# Reshaping a minibinder against a bacterial NIPSNAP domain

The target is a bacterial NIPSNAP domain-containing protein: MKSVIEIRSYIIKDGKRDEFHRLVSLDSYPLMMKWGIDVVAFGPSVHDENSYVLMRAFTDDAERIASQEKFYGSDDWRNGPRKSIVELIENDTNIVLEVNENTILAIKDNHIGIDSVPIM

The starting design is a 90-residue minibinder: MKISVELNRGSGRTATVEVSDSITSPAQAKRVAINAIEGLLRVFAAEPDARIDGSFRYEFGDVHYEIRIDNFKPDSENIERFIRELARAD

Structure prediction before any mutation:
Amino acid sequence: MKSVIEIRSYIIKDGKRDEFHRLVSLDSYPLMMKWGIDVVAFGPSVHDENSYVLMRAFTDDAERIASQEKFYGSDDWRNGPRKSIVELIENDTNIVLEVNENTILAIKDNHIGIDSVPIM
Amino acid sequence: MKISVELNRGSGRTATVEVSDSITSPAQAKRVAINAIEGLLRVFAAEPDARIDGSFRYEFGDVHYEIRIDNFKPDSENIERFIRELARAD
Repeated sequence: MKSVIEIRSYIIKDGKRDEFHRLVSLDSYPLMMKWGIDVVAFGPSVHDENSYVLMRAFTDDAERIASQEKFYGSDDWRNGPRKSIVELIENDTNIVLEVNENTILAIKDNHIGIDSVPIM
Repeated sequence: MKISVELNRGSGRTATVEVSDSITSPAQAKRVAINAIEGLLRVFAAEPDARIDGSFRYEFGDVHYEIRIDNFKPDSENIERFIRELARAD
């Protein structure tokens, strides 16, 4: 049962958000899925031209930390999209909240932003 | 920089947001805070019958900023309008 949501908010460098979204959609998202990370939503924010959001769900905070350390420490990530993704980011924030699993399912159903989950 | 949230005072919803990178200007601090607020509001919008009362607070240097919200229904249209108004202010 998932009870934790992480909200990662990015400010992307000027003119780079479309490229960032392409890299997340085509590279980072499939890798996160391969590593069993429950991606809830991702996409550009509507209020400016540089903001982007990624939401992920976990069973608890300990699992969030462990699974992300495993993924971001992996050769798949480090030798894959990491450099291309990280160089486009100006700033990011991280919010971790306890939520009901029905809240997570509702977010997935509503598709945050324009294109929360790409068609595979 | 720290961003703190006190929402629905009797309900106990609070959150503290920490920024992973340094913030170098008041404008940058505001952009980061607005993005965090949007994320929080979209999570709360997914909860049934949500109404939001409270404040978002953020700081830069010695200056503290407060954004108040009162009896807010966090549906998609209201969130978008609220966040665009915040981004446009100042």

Every structure and every effect on binding described here comes from computation, not experiment.

The binder lays its first helix across the target's β-sheet. Binder L40 rests on target I95 and L97, and binder V43 on target I5, I7 and M55. Alongside, binder N35 and E38 hydrogen-bond to the target's 45–51 stretch, and binder R31 forms a salt bridge with target E90. The second helix meets target V46 and H47, while binder V17 and V19 lie against target T93.

Each mutant is built on the best design so far, the template. Substituted residues always belong to the binder.

## 1. A15->V and I83->L

A15, in a loop, only grazes target L97, and I83, in the second helix, leans on target H47. The binder with both substitutions should bind the target more avidly than the starting design, and it becomes the template.

V15 now packs against L97, as does binder V43, while L83 keeps the H47 contact. Fuller cover of the target's leucine is a plausible reason, though the two substitutions cannot be separated.

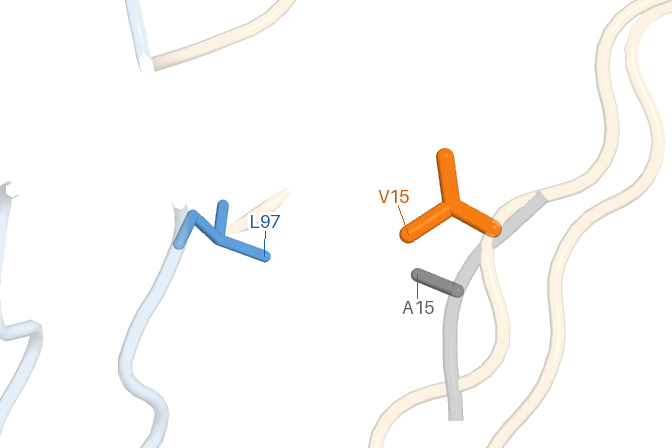
A15->V beside target L97, with the old binder laid onto the new pose, the old side chain gray, the new one orange and target residues blue. Only one of the repeated predictions is pictured each time, with dashes for its possible hydrogen bonds; the text goes by what most predictions agree on, which may be fewer bonds.

## 2. A36->R and G39->D

These small first-helix residues sit just above the sheet, A36 over target S9 and I95, G39 over target I7 and M55. Relative to the template, the pair makes a far poorer predicted binder.

R36 hydrogen-bonds to target S9, T93 and N94, and D39 to S9. But binder V43 leaves target I5 and L97, and the R31 salt bridge breaks. Two charged groups are probably too bulky, and too costly to strip of water, for this tight space.

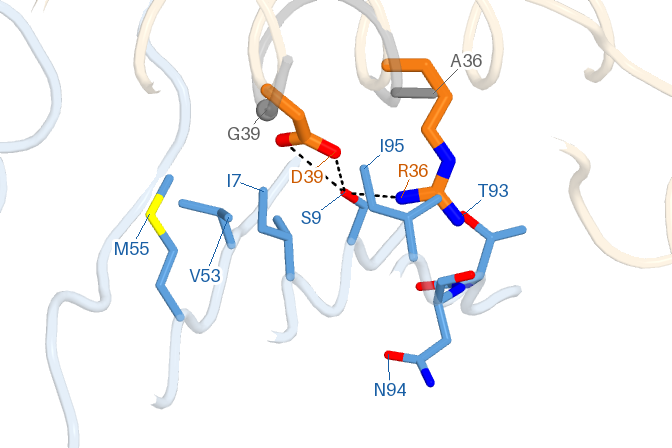
A36->R and G39->D with target I7, S9, V53, M55 and T93 to I95.

## 3. R42->Q and E80->Y

R42 lies along target M55 and the I112–I114 loop, hydrogen-bonding to the I112 backbone. E80 rests on target V46. This mutant is predicted to be a worse binder than the template.

Q42 retains only M55, Y80 stays on V46, and binder I34 slips off target H47. Either the shorter reach at 42 or the ring at 80 could be responsible.

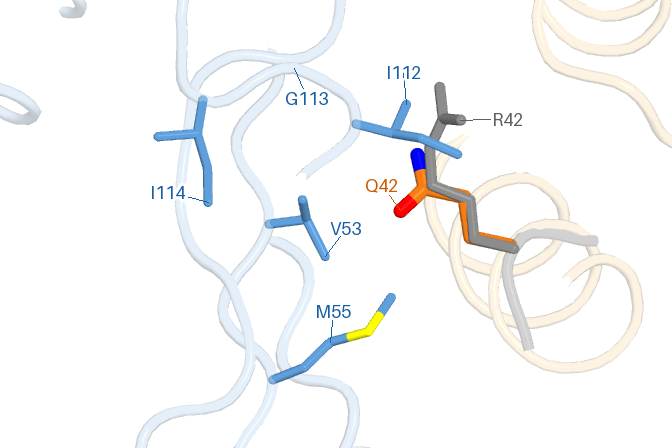
R42->Q with target V53, M55 and I112 to I114.

## 4. E38->R and G39->A

E38 hydrogen-bonds to target S45 and touches H47, while G39 hardly reaches the sheet. With these substitutions, predicted affinity is essentially neither gained nor lost, and the template stays.

R38 keeps both contacts and adds a salt bridge to target D115, although the R31 bridge disappears. A39 makes only glancing contacts. Position 38 apparently accepts either charge, and there seems to be room for a methyl at 39.

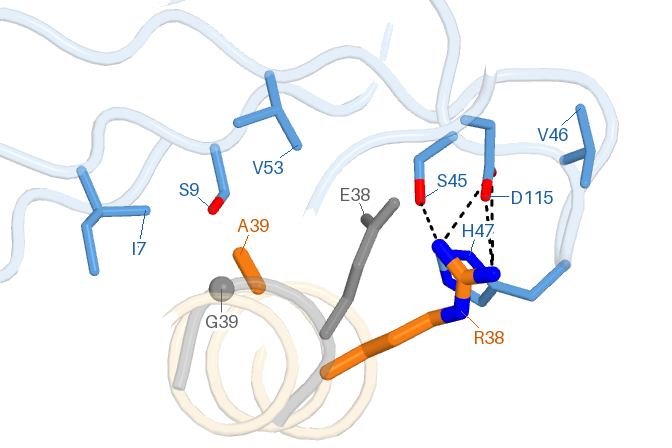
E38->R and G39->A with target I7, S9, S45 to H47, V53 and D115.

## 5. E80->F and L83->I

E80 and L83 sit on target V46 and H47, respectively, and the second substitution restores the starting residue. The mutant should bind less avidly than the template.

Both new side chains keep the same partners, so the contacts explain little. An aromatic at 80 has now accompanied two predicted losses, but the return to isoleucine may also matter.

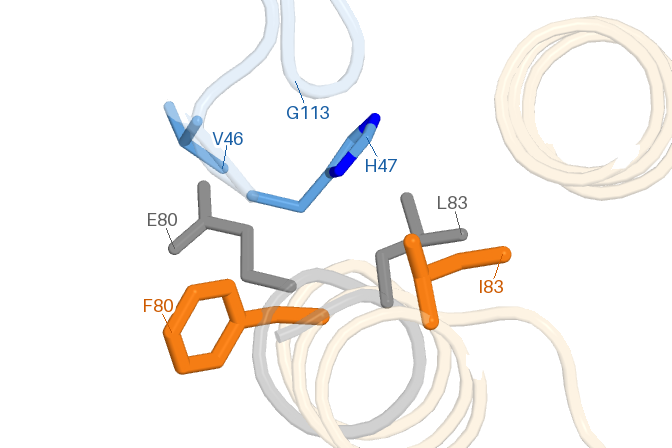
E80->F and L83->I with target V46, H47 and G113.

## 6. D21->Y and R42->V

D21, in a loop, brushes target N91 and D92, and R42 spans target M55 and the I112–I114 loop. Relative to the template, the pair gives a roughly equivalent predicted binder and is not kept.

Y21 packs on target E90 and N91, with a backbone hydrogen bond to N91, while V42 touches only M55. Either a gain offsets a loss, or arginine's long reach is dispensable.

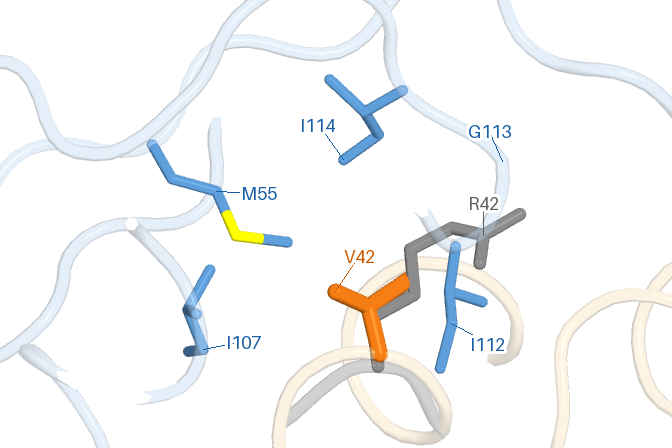
R42->V with target M55, I107 and I112 to I114.

## 7. I34->Y and L40->R

I34 contacts target H47, and L40 covers target I95 and L97. This mutant is predicted to be a far worse binder than the template.

No reliable bound arrangement emerges, so there are no new contacts to interpret. I suspect the charge placed against two aliphatic side chains, but the tyrosine may contribute.

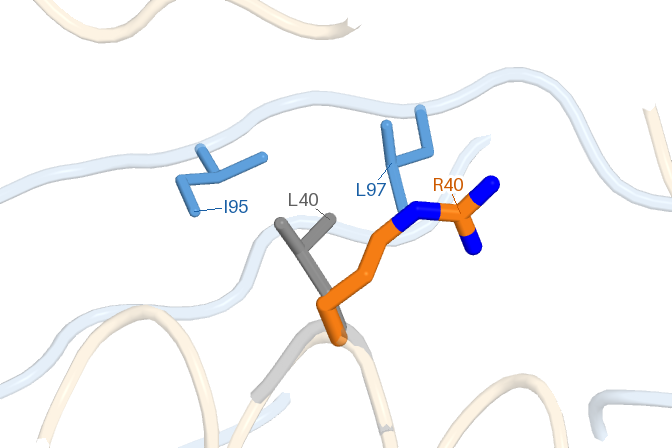
L40->R with target I95 and L97.

## 8. I34->L and R42->Y

Again I34 starts on target H47, and R42 on target M55 and I112–I114. As a result of these substitutions, predicted affinity hardly moves, and the template is unchanged.

L34 keeps H47. Y42 covers the same residues as the arginine, without its backbone hydrogen bond. Both look like fair exchanges of one packing surface for another.

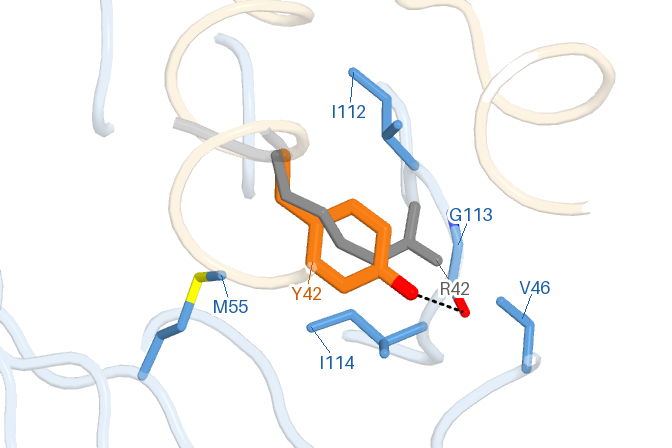
R42->Y with target V46, M55 and I112 to I114.

## 9. E38->A and G39->P

E38 engages target S45 and H47, and G39 lies lightly over target I7 and M55. The binder with both substitutions should bind less avidly than the template.

A38 gives up the S45 hydrogen bond. P39 packs on target I7 and V53, but binder V43 loses target I5. Proline lacks the amide hydrogen a helix needs, so distortion may compound the lost polar contact.

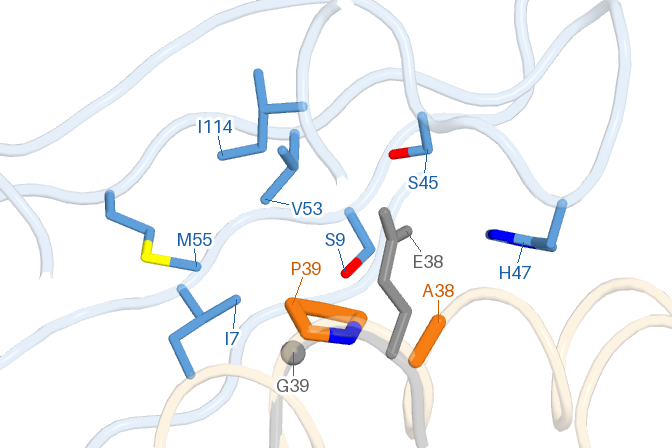
G39->P and E38->A with target I7, S9, S45, H47, V53, M55 and I114.

## 10. A36->Y and P74->L

A36 just reaches target S9 and I95, whereas P74, in a loop, has no consistent partner. Relative to the template, the pair makes a poorer predicted binder.

L74 also stays clear of the target. Y36 packs along target T93–I95 and adds hydrogen bonds, yet the R31 salt bridge and binder V43's contact with target L97 vanish, as they did with R36. Bulk here may displace the helix, though losing the proline could affect the binder's fold.

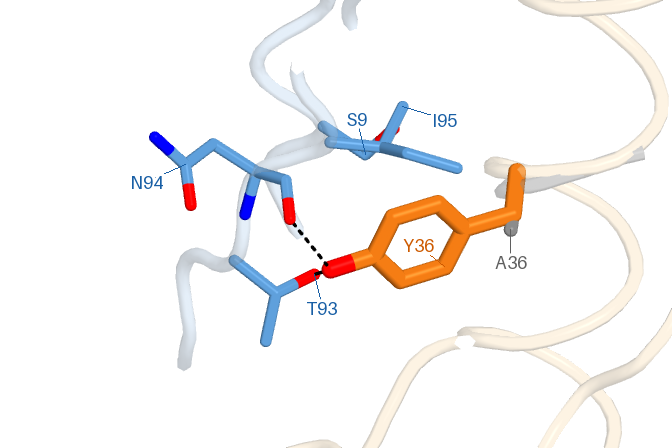
A36->Y with target S9 and T93 to I95.

## 11. V19->L and R42->Y

V19, in a loop, rests on target T93, and R42 on target M55 and I112–I114. This mutant is predicted to be a better binder than the template, and replaces it.

L19 has no lasting target contact, Y42 packs on M55 and I114, and binder E38 settles against target S45. The contacts offer no clear explanation. Y42 gave no net gain alongside L34, so the benefit may depend on L19, or L34 may have masked it.

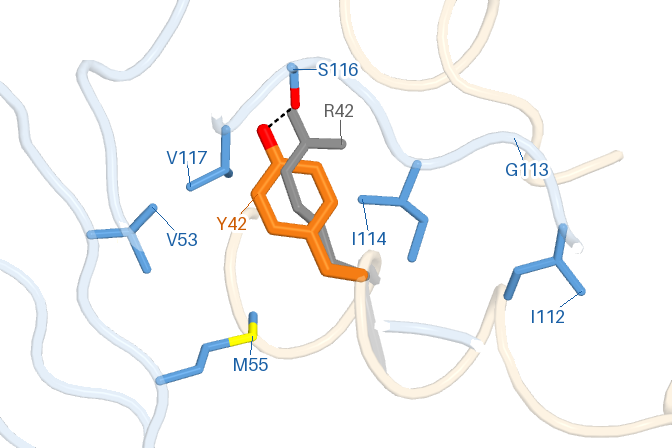
R42->Y with target V53, M55, I112 to I114, S116 and V117.

## 12. S11->A and E80->A

S11 is a loop residue without a regular partner, and E80 touches target V46. With both substitutions, predicted affinity stays about level, and neither is carried forward.

A11 remains out of contact, and A80 still reaches V46. The glutamate's carboxylate therefore seems to contribute little.

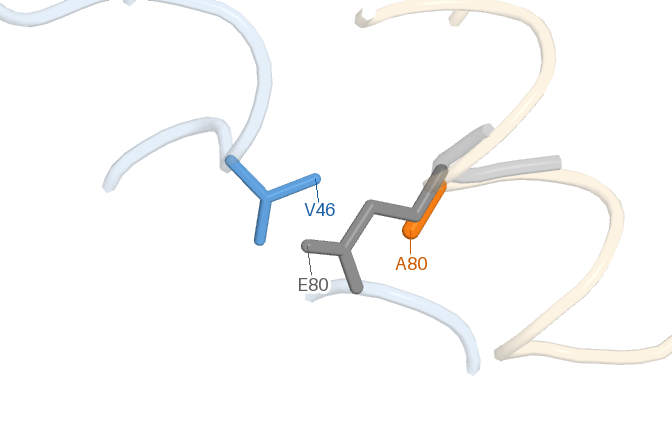
E80->A with target V46.

## 13. S20->A and A36->Y

S20 skims target N91 and D92, and A36 skims target S9 and I95. The mutant should bind less avidly than the template.

A20 drops out of contact, Y36 presses on target T93 and I95, and binder R84 no longer packs on target H47. Every enlargement of 36 has accompanied a predicted loss, each with a different companion substitution, which suggests limited room there.

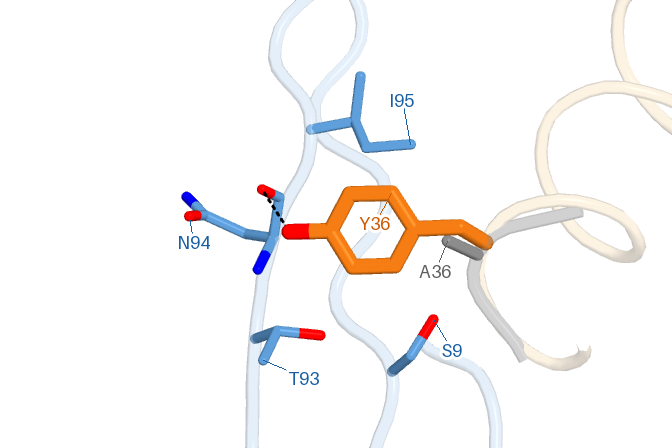
A36->Y with target S9 and T93 to I95.

## 14. I34->H and V43->F

I34 lies against target H47, and V43 nestles among target I5, I7 and L97. Relative to the template, the pair makes a far poorer predicted binder.

H34 loses hold of H47, and binder R84 stops packing there too. F43 keeps the valine's partners and adds target V99. The ring may be oversized for this patch, or the weakened packing around H47 may be the larger cost.

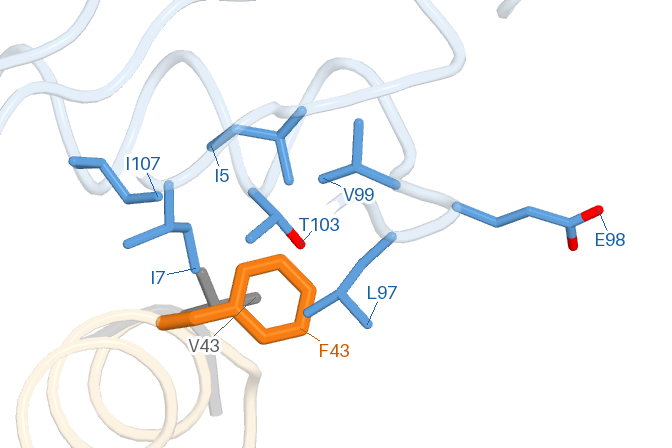
V43->F with target I5, I7, L97 to V99, T103 and I107.

## 15. R13->T and G39->V

R13 hydrogen-bonds from a loop to the backbone of target E98, and G39 sits over target I7 and M55. This mutant is predicted to be a worse binder than the template.

T13 loses that bond. V39 packs on target I7 and I95, but binder L40 loses I95 and binder N35 loses its backbone hydrogen bond with target S9. The branched side chain may prop the helix off the sheet, although its effect is not isolated.

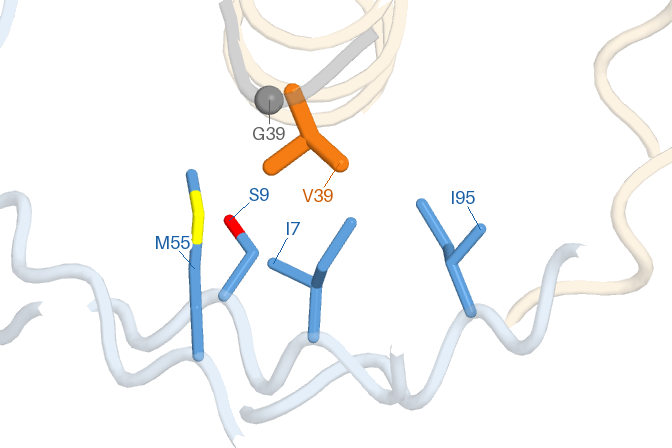
G39->V with target I7, S9, M55 and I95.

## 16. E38->H and A46->F

E38 engages target S45 and H47, and A46 fits against T103 and I107 of a target helix. As a result of these substitutions, much predicted affinity is lost.

H38 preserves the glutamate's contacts. F46 shifts to target A106, I107 and N110, and binder V43 loses target L97. Since 38 seemed to tolerate arginine, crowding by the phenylalanine is the likelier cause.

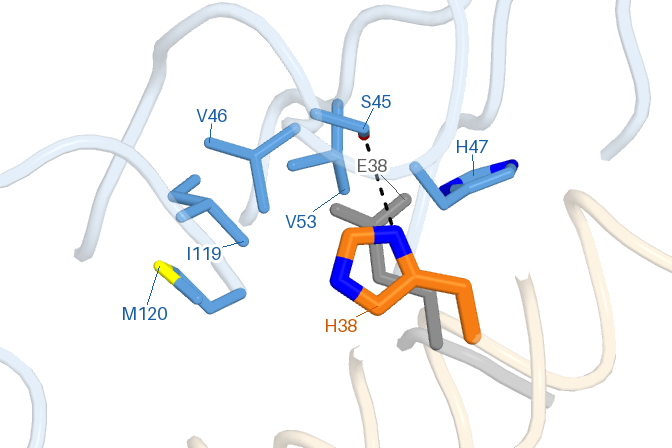
E38->H with target S45 to H47, V53, I119 and M120.

## The final design and the target's preferences

Mutant 11 is the best overall, carrying A15->V, V19->L, R42->Y and I83->L. Its interface is modelled with confidence, and it is predicted to bind far better than the starting design.

Its sequence is: MKISVELNRGSGRTVTVELSDSITSPAQAKRVAINAIEGLLYVFAAEPDARIDGSFRYEFGDVHYEIRIDNFKPDSENIERFLRELARAD

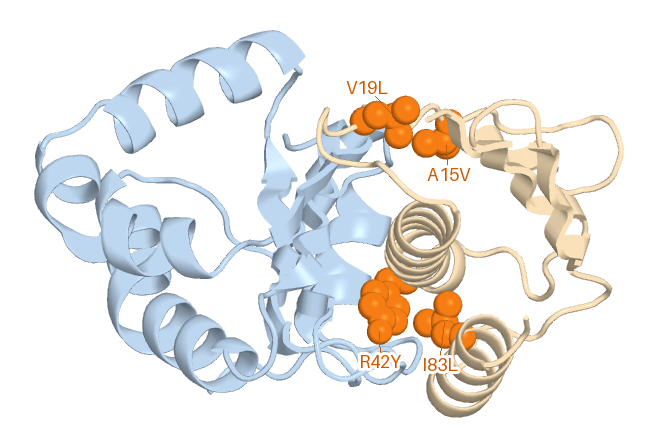
The final complex, with the target pale blue, the binder pale orange and side chains that differ from the start as orange spheres.

The predictions favor a helix seated close to the target's sheet, with moderate aliphatic side chains covering the hydrophobic patch: binder V15, L40 and V43 over target I5, I7, I95 and L97. They favor alanine at binder 36 and 46, and glycine or alanine at 39. Around target H47, they favor isoleucine or leucine at binder 34, and possibly leucine at 83.

At the rim, binder R13, R31 and N35 supply polar contacts, and binder 38 seems to suit a long side chain that can hydrogen-bond to target S45. Binder 42 is more permissive, with tyrosine on target M55 and I114 in the best design.

Because substitutions came in pairs, individual assignments remain inferences. The predictions argue against charge at binder 36, 39 or 40, proline or valine at 39, and aromatic rings at 34, 36, 43, 46 or 80. Extra contacts from a larger side chain seem to help little when they unseat the neighboring ones.